# Tuning an antibody against a Bifidobacterium serine O-acetyltransferase

The surface this antibody covers on Bifidobacterium serine O-acetyltransferase is made mostly of loops, with a few strand residues joining in. Acidic and basic side chains share it with glycines and some nonpolar groups. All the structures and binding outcomes described here come from computation, with no experimental measurement behind them.

Target sequence: MQRKMCSEIGFNVFGKGLIIWHGQRIITNGEARVGDYCSISSGVVIGHGNGGAPHIGNNVEMTINSTIIGDVSIADNVRIGANALVVKDIIEPNTTWGGVPAKKISDHGTVENPVVA

The binder is an antibody Fv, with a heavy chain (HC) and a light chain (LC).

Starting sequences: VH: EVQLQESGPSLVKPSQTLSLTCSVTGDSDTDYPYSWIRKFPGNKLEYMGYIGDDGDTYYHPSLKSRISITRDTSKNQYYLQLNSVTTEDTATYYCARSSLYYWGQGTSVTVSS VL: DIVLTQSPATLSVTPGDSVSLSCRASQSVSFYLHWYQQKSHESPRLLIKYVDERASGIPSRFSGSGSGTDFTLSINSVETEDFGMYFCQQSRSQSWTFGGGTKLEIK

The predicted pose of the binder on its target:
Amino acid sequence: MQRKMCSEIGFNVFGKGLIIWHGQRIITNGEARVGDYCSISSGVVIGHGNGGAPHIGNNVEMTINSTIIGDVSIADNVRIGANALVVKDIIEPNTTWGGVPAKKISDHGTVENPVVA
Amino acid sequence: EVQLQESGPSLVKPSQTLSLTCSVTGDSDTDYPYSWIRKFPGNKLEYMGYIGDDGDTYYHPSLKSRISITRDTSKNQYYLQLNSVTTEDTATYYCARSSLYYWGQGTSVTVSS
Amino acid sequence: DIVLTQSPATLSVTPGDSVSLSCRASQSVSFYLHWYQQKSHESPRLLIKYVDERASGIPSRFSGSGSGTDFTLSINSVETEDFGMYFCQQSRSQSWTFGGGTKLEIK
């Protein structure tokens, strides 16, 4: 399945309740840690950088083509916008981040607009 | 190499406002959140709050009525203001970046008549 | 707030001993549990991040373990430079909290 989708998904890095909206072109580093009830879509990269791999909280939404690289911490209930590049810590929970490099674009995250399986 | 240095008065009288500065050198990138933490006599650490890279703040509820954290990104400086201090605010005050990987050296503040 | 309870409050040991320091959280902090060392007249130094990942430059005699609410910092063969205060810290909630600390002192 993963080879047909051109994906390398390490399910061992995710907690329970992962939602995969579209499974193509997803790459996850085996040293990353991701919490429960997260969602990912096509083109999401969770990658190693200098210093380590990401630690991502619960109920985080990583939308199409978003990229999270390096030893960064992502708080609970964060939404990462399409095509965003996260290379620094996101310590504010329940916020939305977008752009290259990612910056906060909303004080509302996945609590107000939860992902429903 | 990034370095953080706290500065400000070492003695403040009760009911006055404590004002501290965190100066950041060794990295001109100002797109980071900064936190203030204090250590009381008896080695108890308290997280006070942060200022985000967009200027939004979070304050611990126990301090919310008295605390203000601000910044001047042109100087790469971050400021703590704590109003109406009492002797219970006597502590060593630290600033730290992001997920508390980088800490300043700390500055000791005594609140006394 | 999430309360972190550290035990024992003081641990007296001889260099070469192996020790374990406990941190218990009042509710789950998932993997958002970190350990700091603070020696006299120094700022806190990150030892272990995310339960069991040693920070850069930290000797291998330090290790962490645990999950959810119960966490342990282990020091295998304590050295003289290891004496000082040890704090756990949680970053799961927005109100980050520290444990009350364990003082590691020479017997």

Numbering runs sequentially along each chain, without an antibody numbering scheme. Binder residues carry an HC or LC label, and target residues have none.

In the starting model, the HC loops mainly cover the target's Lys88 to Glu92 stretch and Lys104. The LC meets Arg33, His55, Gly57 and the Asp71 to Asp76 segment. Each mutant is compared with the baseline, the best design up to that point.

## HC Tyr50Val

Scoring HC Tyr50Val suggests much poorer binding to the target. The tyrosine, in CDR-H2, lies against the target's Ile91 and Glu92, whereas valine reaches only Ile91. HC Asp31 also loses its backbone hydrogen bond to Lys88, and HC Ser98 its contact with Asp89. A short, branched side chain probably cannot fill the space the ring occupies.

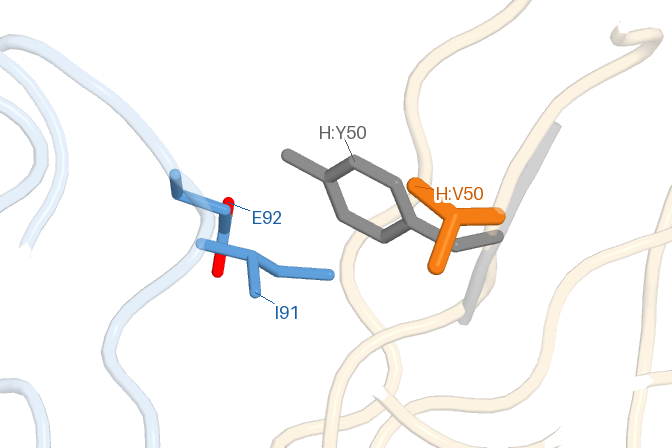
HC Tyr50Val beside Ile91 and Glu92, with the old side chain in gray, the new one in orange and target residues in blue. Each close-up shows one of several predicted models, with close polar atoms joined by dashes; the discussion ignores those that don't recur across predictions.

## LC Arg92Lys

Introducing LC Arg92Lys is predicted to leave binding essentially intact. This CDR-L3 arginine forms a salt bridge with the target's Asp76, and lysine, also long and positively charged, does the same. The swap brings no clear gain, so arginine stays.

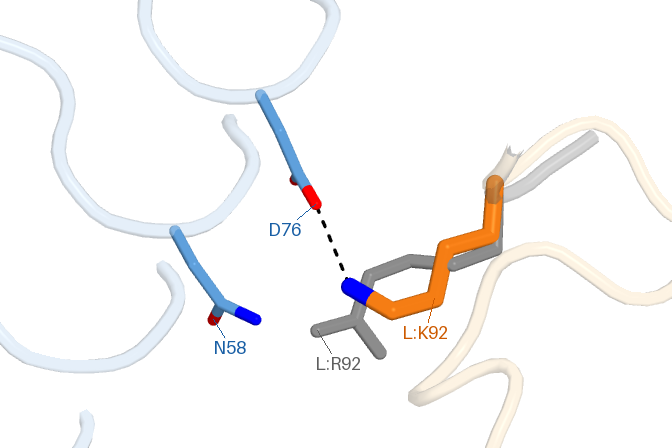
LC Arg92Lys with the target's Asn58 and Asp76.

## LC Lys49His

With LC Lys49His introduced, the computed affinity falls. The lysine is a framework residue, yet it forms a salt bridge with the target's Asp71. Histidine, shorter and mostly uncharged at neutral pH, only grazes that aspartate. HC Asp53 also ends up near the like-charged Glu92, but the lost bridge is the most direct explanation.

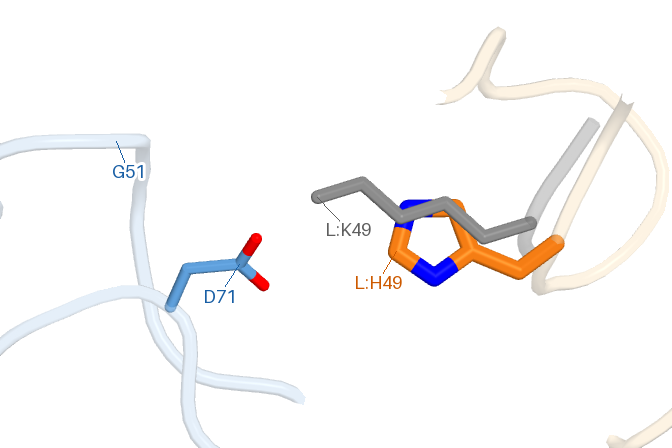
LC Lys49His with the target's Gly51 and Asp71.

## HC Asp31Ser

Assuming the binder acquires HC Asp31Ser, the modelled complex is about as stable as before. In CDR-H1, the aspartate has a backbone hydrogen bond to the target's Lys88, and serine also hydrogen bonds to that lysine. A small polar residue seems sufficient here, even without a charge. The baseline keeps its aspartate.

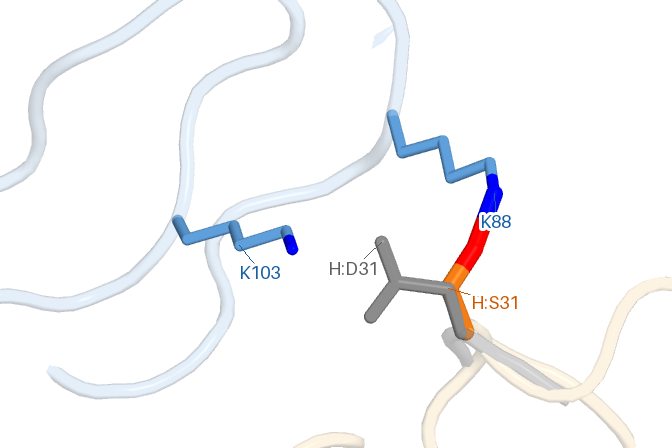
HC Asp31Ser with the target's Lys88 and Lys103.

## HC Tyr50Leu

With HC Tyr50Leu, the binder is expected to bind less avidly. Like valine, leucine holds on to Ile91 but misses Glu92, and HC Ser98 again loses touch with Asp89. HC Asp31 gains a contact with Lys88. The penalty is smaller than for valine, which would fit leucine's extra length replacing more of the ring's bulk.

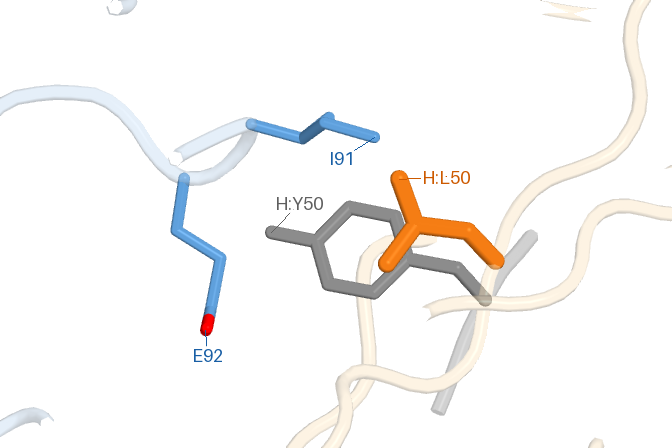
HC Tyr50Leu with the target's Ile91 and Glu92.

## LC Arg92Ser

Scoring LC Arg92Ser suggests roughly unchanged binding. Serine hardly reaches Asp76, so the salt bridge disappears, and the backbone hydrogen bond from HC Ser99 to Asp89 goes too. Since both lysine and serine are tolerated, this bridge appears to contribute little, perhaps because water competes well for the two charges. Arginine remains in the baseline.

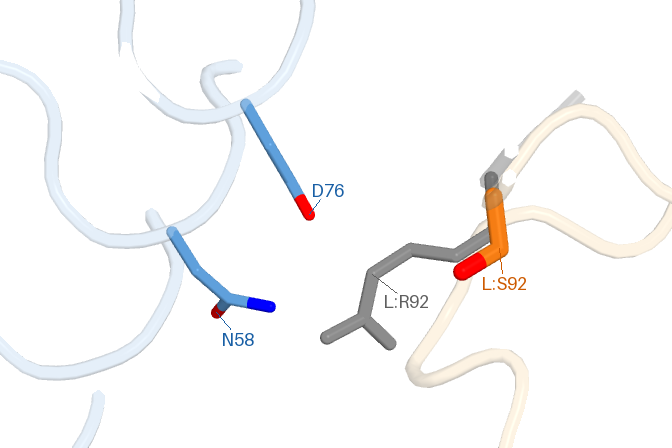
LC Arg92Ser with the target's Asn58 and Asp76.

## LC Tyr50Leu

Introducing LC Tyr50Leu is predicted to lower binding sharply. This CDR-L2 tyrosine rests against the target's His55, hydrogen bonds to Ser73 and has a backbone hydrogen bond to Arg33. The mutant cannot be placed on the target with confidence, so its contacts are unknown. Leucine offers neither a flat ring nor a hydroxyl, and either loss could matter.

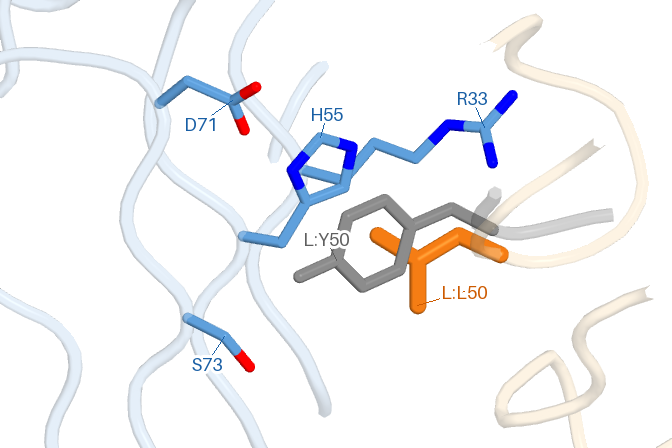
LC Tyr50Leu laid onto the earlier design's pose, with the target's Arg33, His55, Asp71 and Ser73.

## HC Tyr50Trp

With HC Tyr50Trp introduced, the predicted affinity holds about steady. Tryptophan covers both Ile91 and Glu92, just as tyrosine does. Set beside the valine and leucine mutants, this suggests that the site needs a broad aromatic side chain spanning both residues, while the hydroxyl is dispensable. With no clear advantage for tryptophan, tyrosine is retained.

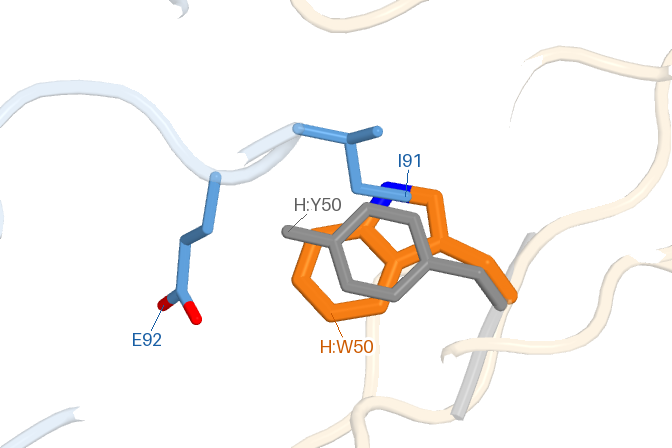
HC Tyr50Trp with the target's Ile91 and Glu92.

## LC Phe31Lys

Assuming the binder acquires LC Phe31Lys, the complex is computed to be far less stable. The CDR-L1 phenylalanine sits against the target's Arg33 and His55, and the mutant yields no reliable bound structure. Lysine removes a flat, nonpolar surface and would bring a positive charge near Arg33, both plausible reasons for the drop.

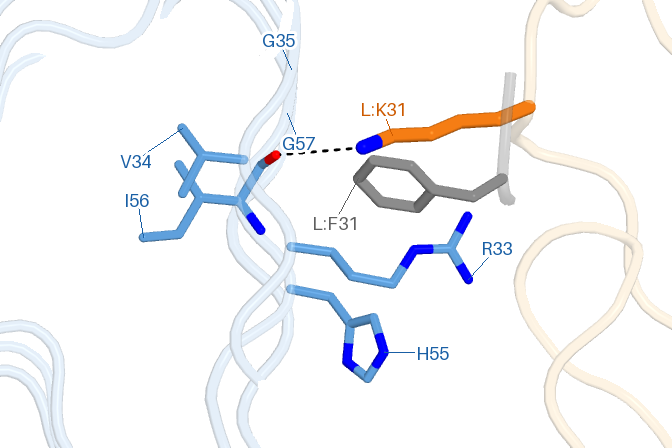
LC Phe31Lys with the target's Arg33, Val34, Gly35, His55, Ile56 and Gly57.

## LC Ser30Gln

With LC Ser30Gln, the model suggests the binder may well bind more avidly. The CDR-L1 serine has no consistent target contact, but glutamine hydrogen bonds to Asn58. Its longer arm and terminal amide seem well suited to reaching another amide.

Elsewhere, LC Tyr32 gains a hydrogen bond to the Ile56 backbone and HC Asp54 settles against Lys104, while HC Asp31 loses its backbone bond to Lys88. This mutant becomes the baseline.

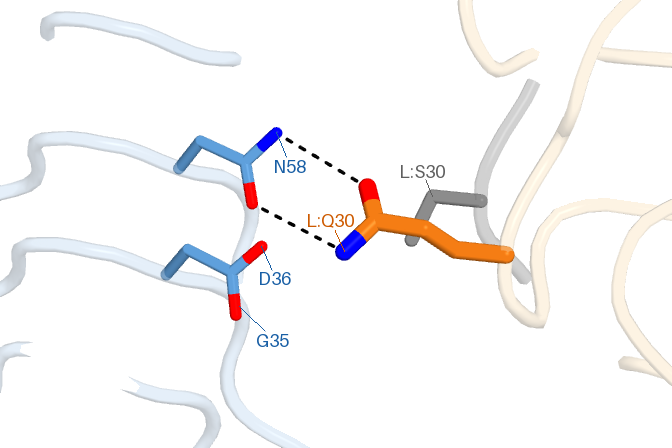
LC Ser30Gln with the target's Gly35, Asp36 and Asn58.

## LC Tyr50Gln

Scoring LC Tyr50Gln suggests far poorer binding. In the current baseline, the tyrosine still lies against His55 and hydrogen bonds to Ser73. As with leucine, the mutant's position on the target is too uncertain to read contacts from. Neither a nonpolar side chain nor a hydrogen-bonding one substitutes, which points to the ring's shape and reach as the likely requirement.

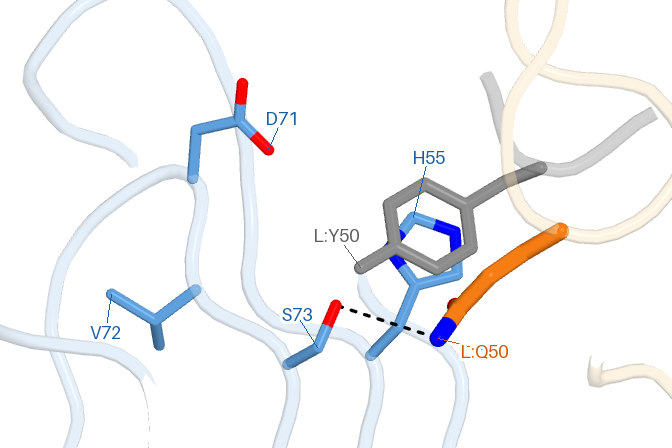
LC Tyr50Gln with the target's His55, Asp71, Val72 and Ser73.

## LC Trp96Tyr

Introducing LC Trp96Tyr is predicted to raise binding. The CDR-L3 tryptophan leans on the target's Ile91, which the smaller tyrosine only brushes, and LC Tyr32 loses its recently gained bond to the Ile56 backbone. These contacts do not explain the improvement. The mutation is carried forward alongside LC Ser30Gln.

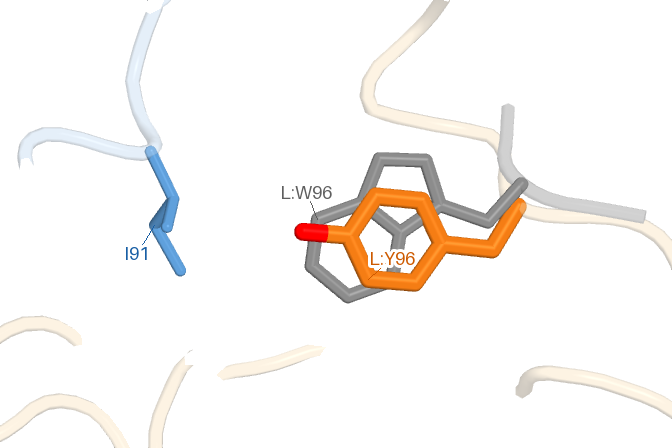
LC Trp96Tyr with the target's Ile91.

## LC Gln30Phe

With LC Gln30Phe introduced, the modelled affinity drops. Phenylalanine lies against the target's Gly35 but cannot make glutamine's hydrogen bond to Asn58, and neighbouring LC Phe31 loses a contact with Val34. Of the residues tried here, only glutamine bonds to Asn58, so its advantage probably comes from polar reach more than bulk. Glutamine stays.

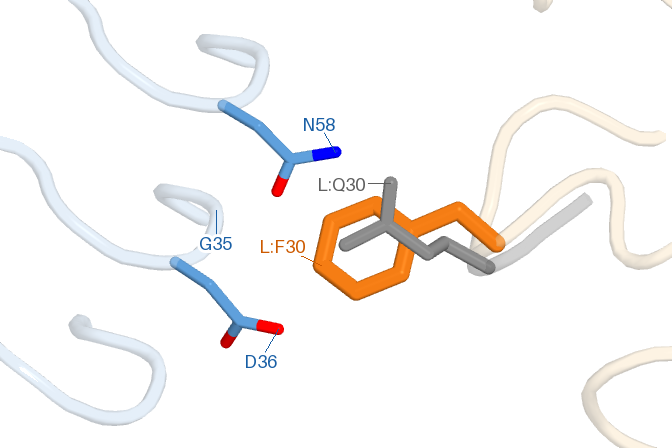
LC Gln30Phe with the target's Gly35, Asp36 and Asn58.

## LC Gln94Phe

Assuming the binder acquires LC Gln94Phe, the predicted complex is more stable. The CDR-L3 glutamine contacts the target's Pro93, while phenylalanine covers both Pro93 and Ile91. These nonpolar side chains are natural partners for an aromatic ring, and burying them likely accounts for the gain. It comes even though HC Asp53 moves near the like-charged Glu92. The mutation joins the baseline.

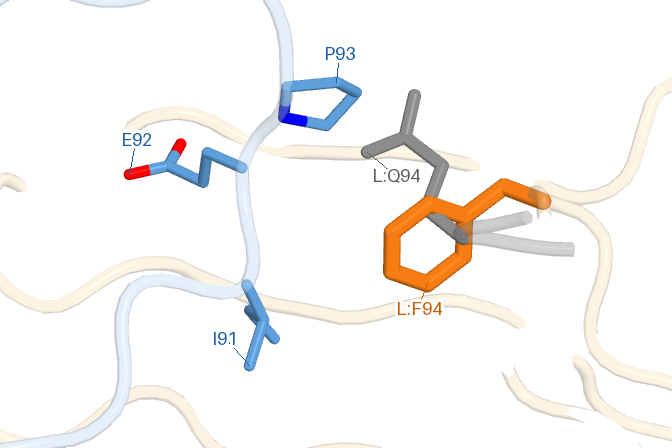
LC Gln94Phe with the target's Ile91, Glu92 and Pro93.

## HC Ser98Asp

With HC Ser98Asp, the binder is expected to hold the target less avidly. The CDR-H3 serine sits against the target's Asp89, whereas aspartate makes only slight contact, as one might expect of two negative charges.

HC Tyr101 also loses its hydrogen bond and packing with Asp71, and LC Tyr32 no longer rests on Gly57. Backbone hydrogen bonds return between HC Asp31 and Lys88 and between LC Tyr32 and Ile56, but apparently do not compensate. Serine is kept.

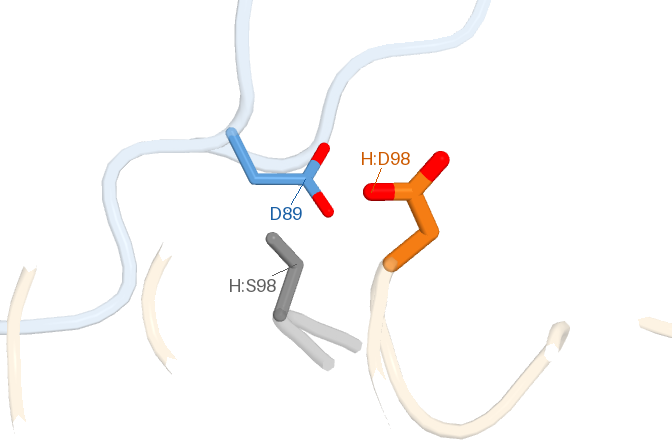
HC Ser98Asp with the target's Asp89.

## LC Phe94Met

Scoring LC Phe94Met suggests poorer binding. Where phenylalanine covers Ile91 and Pro93, methionine just skims Ile91 and loses the proline. Being hydrophobic is seemingly not enough: glutamine and methionine are both slender and flexible, and only the broad ring spans the pair. Phenylalanine stays.

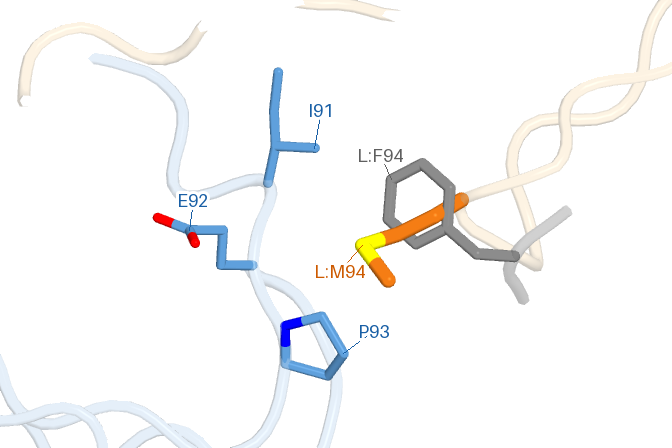
LC Phe94Met with the target's Ile91, Glu92 and Pro93.

## The resulting design

The best design carries LC Ser30Gln/Gln94Phe/Trp96Tyr and an unchanged HC. It is predicted to bind far better than the starting antibody, and its interface is modelled with confidence.

Final sequences: VH: EVQLQESGPSLVKPSQTLSLTCSVTGDSDTDYPYSWIRKFPGNKLEYMGYIGDDGDTYYHPSLKSRISITRDTSKNQYYLQLNSVTTEDTATYYCARSSLYYWGQGTSVTVSS VL: DIVLTQSPATLSVTPGDSVSLSCRASQSVQFYLHWYQQKSHESPRLLIKYVDERASGIPSRFSGSGSGTDFTLSINSVETEDFGMYFCQQSRSFSYTFGGGTKLEIK

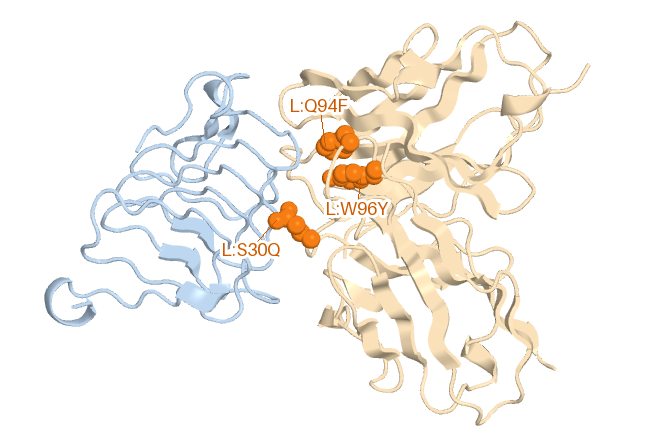
The whole final complex, with the target in pale blue, the binder in pale orange and the side chains that differ from the start as orange spheres.

## What this target wants from a binder

The predictions favor aromatic rings at two patches. Around Arg33 and His55, keep LC Phe31 and LC Tyr50. Along Ile91, Glu92 and Pro93, they favor tyrosine or tryptophan at HC 50 and phenylalanine at LC 94. Nearby at LC 96, tyrosine is preferred to tryptophan, for reasons that remain unclear.

The favored polar partners are lysine at LC 49 for Asp71, glutamine at LC 30 for Asn58, and a small neutral serine at HC 98 beside Asp89. LC 92 and HC 31 look more forgiving, as each can give up its charge at little predicted cost. The final model also has salt bridges from binder acids to Arg33, Lys88 and Lys104, though no mutant tests them.

The predictions argue against replacing the key rings with aliphatic or flexible side chains, or trading the Asn58 hydrogen bond for bulk. They also disfavor giving up the Asp71 salt bridge, adding an acid next to Asp89, or putting lysine in place of the ring beside Arg33.